# Nanobody side chains at the surface of a DUF1963 protein

The target is a DUF1963 domain-containing protein from Bacteroidaceae: MENVYNELFIARQKSLQFAISEHDEQSGSRIGGYAPAYFDDEKIAEHDLQEYVYYISIGADLLPNILGSEISIFIPKDFRAYNRNCAYPHFPLKCIMHTPSLRGKNEAICNKYIMSKQLVSKGINNDIEEVEDVDNPDEILLEPIYGNKIGGTPALLQDEQSYYTELEKDKYVFVMQFDESSYLRNQVVGNEPFNHGIIYFFGRFEDCNLVDFIGGFWQN

The starting binder is a nanobody: EVQLVESGGGLVQPGGSLRLSCAASGRSIHAFDLAWYRQAPGKGRELVAGILKDRRTKYADSVKGRFTISRDNAKNTLYLQMNSLRPEDTAVYYCAAVSVSKSPGFGTDESSYEYWGQGTLVTVSS

Structure prediction before any mutation:
């Protein structure tokens, strides 16, 4: 939709915020467990996924400007971001746009460390939070919206602009952030892949439709 | 990995006010539940106030209506505004943090917190 595109990715004063649900679903946007059935056959070799496991899918239920496609994000087996300097063009996640499908059965790429849950929209809301400072009534504290969101402006945890250099050269713009603080209690077995950080994803649009989607960087 | 440093303590008369700050470094506090604890002379450490990642708050009954906990994630800082101070508020005040993935929510058990500051002394005396 052109109005949604302009609101989220051009004006960027609002964002579509989303959460991890206590419930699971067989289709649409999800995290953990089995990858979509699209990956049940020879797609592992096609996409060079032998050393990866499934992480997240984003579908048209959250990102309507995707022309009915689905994005599935894969993470390296046994990945931990601790003490790694990784950013685009060397960011370790693989993002694959594909035809949507129901939950699959491929054990080789199943994520056994993150319990499978649905991702659900919390609606399109202002991408900034005004926090009243009772001690300084002449000041309005403005906080970026952390958490999971599509569109708006990235909520950086450190004011470090060097992460954007290569992304800007290749004309990638911000699309989505995923905040590991959003995991449900006991959803993750062991350590969180990005150590309670935020992952920032970027993409390119043609005629208001997303045509390319990649991992950009992370911070904690 | 996370360092917490309190400031703003000092000597104040009964009825006065102080604002404590807890500056965090090493990592962002955005993914943490935070709290202020205090320890009066000869007593155990007790919860004063807590604030969750989603900004819900809890206060000890003895400070409700007088103290306000707040967080500024962009400045990586936790605050405690203390008004209408009383002599029984005299204590060393500590900030504490725990990642939300390990947090029990508003538990009062200090063993739930991963990171602690060194403390700042508040003395309320005439």

Numbering is sequential along each chain, with no antibody scheme. The site is largely loops and strands. On the target, acidic E129 and E143 face CDR2; Y146, L157, I198 and D179 meet CDR1, as do N195 and N220; and S181, R185, E192 and H196 face CDR3.

All structures and binding outcomes here are computed predictions, not measurements. Each variant is compared with the parent, the best design so far. Changes come in pairs, so neither can take sole credit or blame. Changed residues always belong to the binder, and their contact partners to the target.

## CDR1 and the acidic patch opposite CDR2

In A31R+R55N, the original A31 grazes S181 and H196, while R55 forms salt bridges with E129 and E143 and rests against V131. Compared with the parent, the variant shows a large loss of predicted affinity. It has no reliable pose, but plausibly suffers from both lost charge pairing and crowding at position 31.

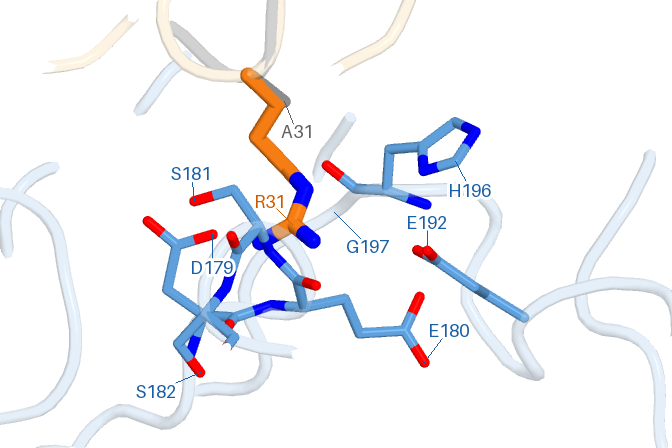
A31R overlaid on the parent's pose, with the old side chain gray, the new one orange, and target residues including S181 and H196 blue. Only one of the repeated predictions is pictured each time, with dashes for its possible hydrogen bonds; only those that persist from model to model count as bonds in the text.

S28T+R55G alters S28, which lies against L157, and again replaces the salt-bridging R55. The modelled grip on the target is looser than before. The binder cannot be placed with confidence, though glycine's inability to pair with the glutamates is a likely factor.

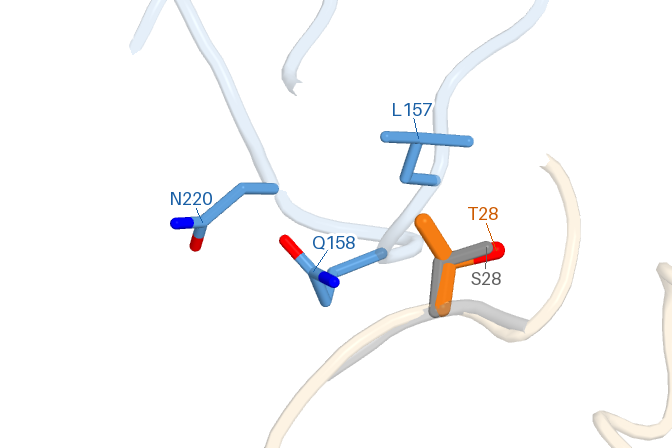
S28T overlaid on the parent's pose, beside target L157, Q158 and N220.

## CDR3 and CDR1, from R185 to L157

H30R+S101L replaces H30, which nestles against Y146, L157 and I198 and hydrogen-bonds to D179, and S101, which hydrogen-bonds to E192. Predicted binding deteriorates sharply, and the starting design remains the parent. No dependable pose emerges. Arginine may fit poorly where a compact ring sat, and leucine's side chain cannot hydrogen-bond.

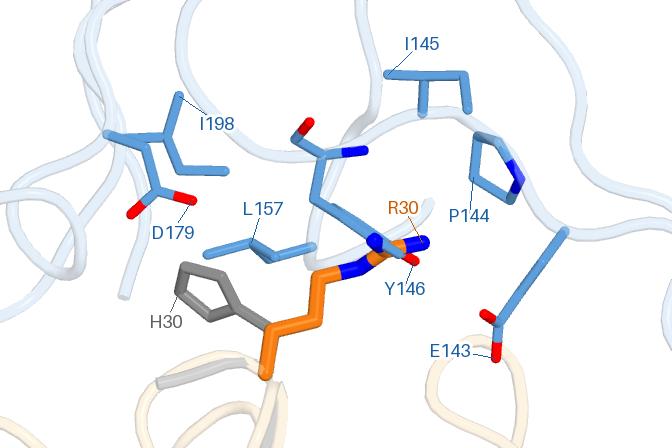
H30R overlaid on the parent's pose, among target Y146, L157, D179 and I198.

S99L+P104W changes two CDR3 residues: S99 contacts H196, and P104 only brushes R185. The pair strengthens predicted binding and becomes the parent. L99 keeps the H196 contact, W104 lies against R185, and binder N73 gains a hydrogen bond to E143. The larger side chains probably bury more of the target's surface.

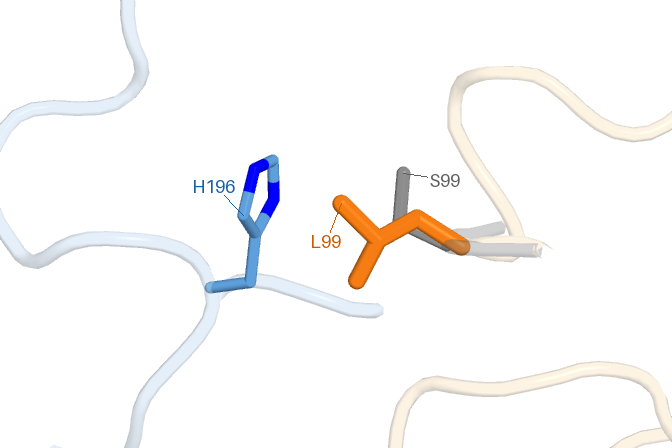
S99L beside target H196.

In S28P+K102N, the parent's S28 touches L157 and shares a backbone-to-backbone hydrogen bond with N220, while K102 has no lasting partner. The variant is predicted to underperform the parent by a wide margin. Its pose is uncertain, but proline restricts the backbone and lacks an amide hydrogen, which could disrupt the pairing with N220.

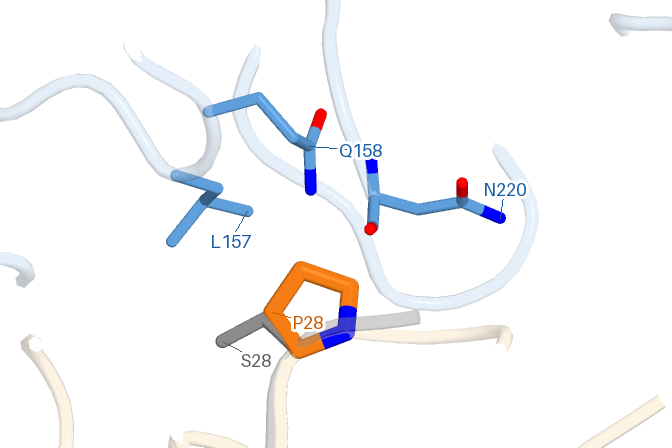
S28P overlaid on the parent's pose, near target L157, Q158 and N220.

R27S+H30D replaces R27, which hydrogen-bonds to the N195 backbone, and H30, which here touches L157 and I198 and bonds to D179. The computed effect on binding is strongly negative. There is no trustworthy pose to inspect. Aspartate would plausibly be repelled by D179, and serine may be too short to reach N195.

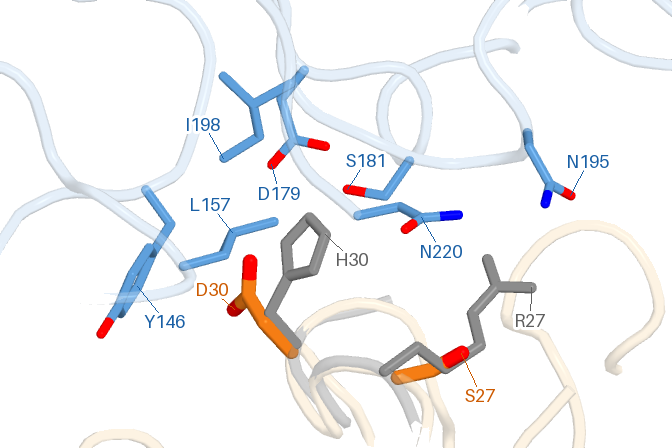
R27S+H30D overlaid on the parent's pose, with target L157, D179, N195 and I198.

S101A+K102Y acts on two lightly engaged residues: S101 now only skims R185, E192 and H196, and K102 makes no steady contact. The binder shows a gain in predicted affinity and becomes the parent. A101 skims the same residues, whereas Y102 settles against H196. Packing between the two rings is a reasonable explanation, although alanine may contribute.

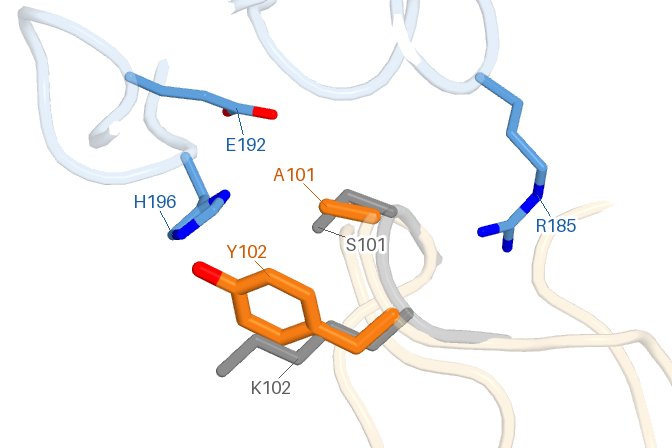
S101A+K102Y with target R185, E192 and H196.

## Around target N195 and N220

In R27H+L99V, the outgoing R27 bonds to the N195 backbone and touches N220, and L99 leans on H196. The predicted grip is far looser than before. Both replacements keep those contacts, and H27 adds one with H196, as does binder H30 with Y146. However, binder S28 loses its backbone bond to N220, K53 its hydrogen bond to S181, and V100 its packing against S181. The shorter side chains may shift how the loops sit.

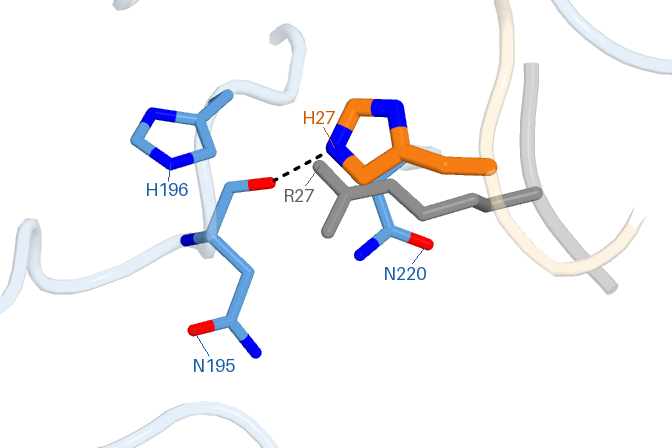
R27H near target N195, H196 and N220.

S28Q+K53Y replaces S28, with its L157 contact and N220 backbone bond, and K53, which touches and hydrogen-bonds to S181. Modelled binding deteriorates greatly. No convincing pose results, perhaps because neither position has room for added bulk.

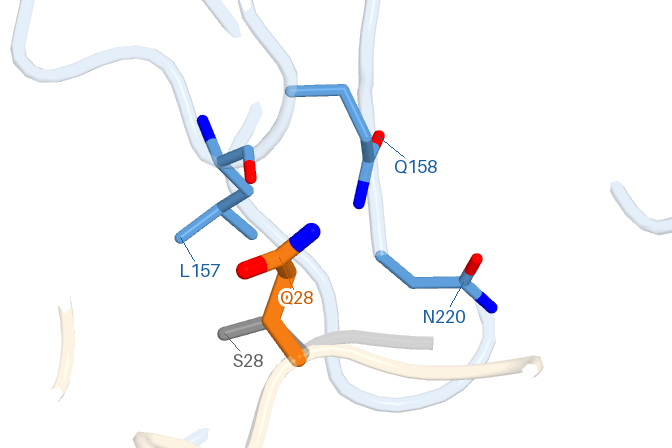
S28Q overlaid on the parent's pose, next to target L157, Q158 and N220.

R27Q+A101S exchanges R27, the partner of N195 and N220, and restores serine where A101 lightly touches R185, E192 and H196. The pair weakens predicted binding, so the parent stays. Both new residues keep the old contacts, which leaves the loss unexplained.

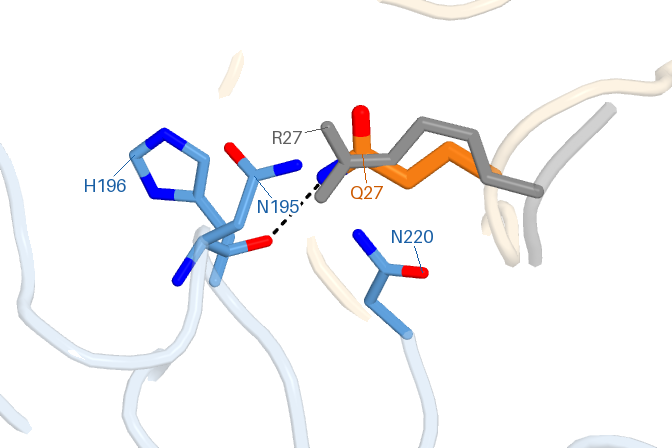
R27Q with target N195, H196 and N220.

## CDR3 beside target E192 and H196

In L99Y+W104E, the parent's L99 rests against H196 and W104 against R185. The variant is predicted to outperform the parent and is carried forward. Y99 contacts S181, E192 and H196, and hydrogen-bonds to E192 and the backbones of E180 and S181. E104 has no stable partner. Elsewhere in the binder, H30 gains contact with Y146 and A101 a backbone bond to R185, while K53 stops packing against S181. Tyrosine's ring and hydroxyl seem to suit this polar surface, probably outweighing the lost tryptophan contact.

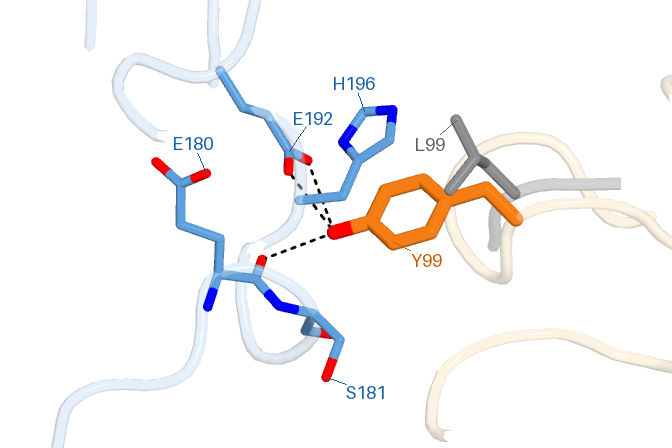
L99Y among target E180, S181, E192 and H196.

Y99H+A101V replaces that tyrosine, with its network from E180 to H196, and A101, whose backbone bonds to R185. The effect on predicted binding is strongly negative. H99 retains only H196, and V101 merely grazes R185 and E192. Binder R27 also loses its bond to N195, and N73 a hydrogen bond and packing with E143. Histidine presumably cannot reach as far as tyrosine's hydroxyl.

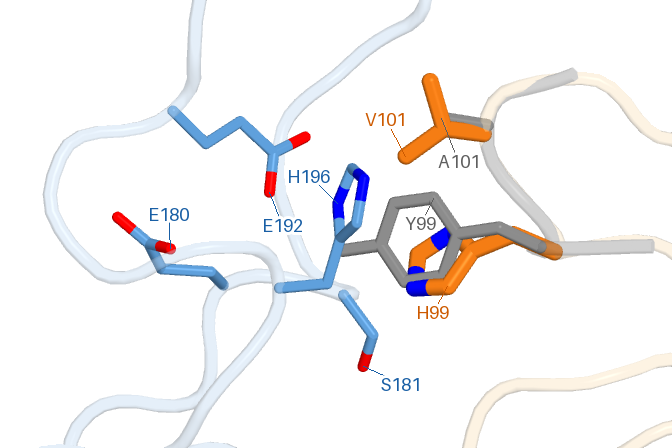
Y99H+A101V beside target E180, S181, E192 and H196.

## Across the three binding loops

H30K+Y99T removes two rings: H30, set against Y146, L157, I198 and D179, and Y99, against E180, S181, E192 and H196. The binder shows a large loss of computed affinity. Its placement is unresolved. Threonine is probably too short for tyrosine's network. Lysine, arginine and aspartate at position 30 all accompany large losses, suggesting that charge cannot substitute for histidine's shape.

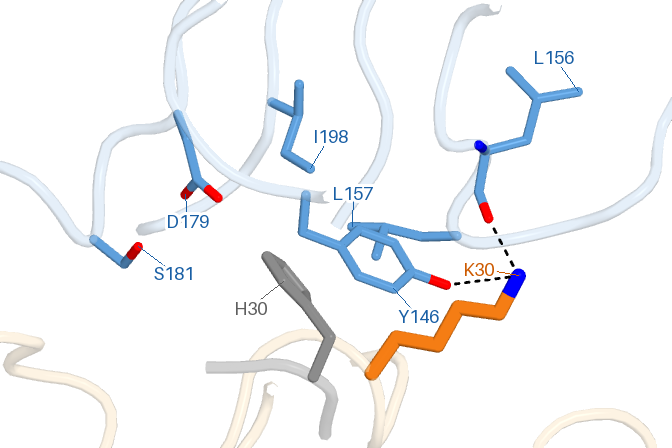
H30K overlaid on the parent's pose, among target Y146, L157, D179 and I198.

R55N+Y102K replaces R55, which bridges to E129 and E143 and touches V131, and Y102, which lies against H196. The expected grip is far looser than the parent's. Neither new residue holds a steady contact. Binder N73 loses its backbone bond and packing with E143, and A101 its backbone bond to R185. Losing contacts in two loops probably loosens their neighbours too.

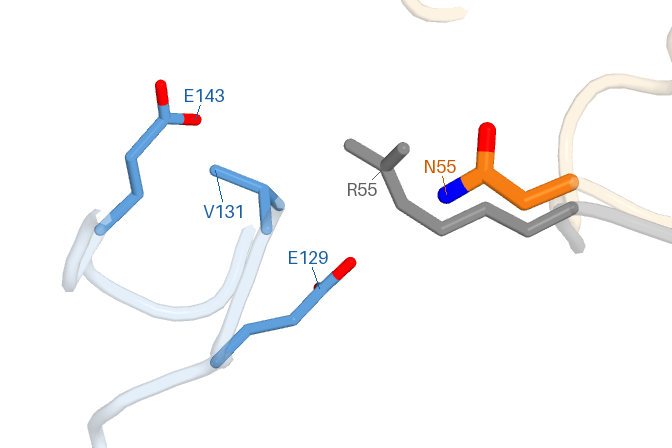
R55N opposite target E129, V131 and E143.

## The whole interface

The best design carries S99Y+S101A+K102Y+P104E and is predicted to bind far better than the start, with a confidently modelled interface.

Its sequence is: EVQLVESGGGLVQPGGSLRLSCAASGRSIHAFDLAWYRQAPGKGRELVAGILKDRRTKYADSVKGRFTISRDNAKNTLYLQMNSLRPEDTAVYYCAAVYVAYSEGFGTDESSYEYWGQGTLVTVSS

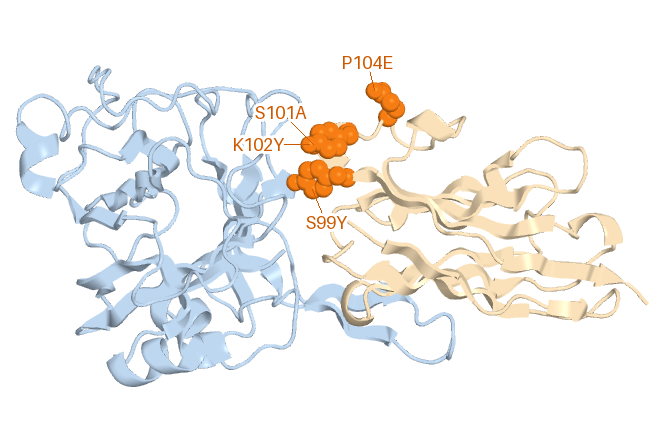
The final complex, with the target pale blue, the binder pale orange, and side chains that differ from the start as orange spheres.

The predictions favor three main anchors on the binder, each inferred from paired changes. Histidine at 30 fits against target Y146, L157 and I198 while bonding to D179. Arginine at 55 supplies a long, positive side chain for E129 and E143. Tyrosine at 99 combines ring packing with hydrogen bonds to E180, S181 and E192.

Around these, they favor arginine at 27, a small serine at 28, lysine at 53, alanine at 101 and an aromatic ring at 102 against target H196. Binder N73 adds framework contacts with E143 and Y146, while position 104 appears not to need a partner. The predictions argue against proline or added bulk at 28, replacing the ring at 30 with a charged side chain, and shortening the side chains at 27, 55 or 99.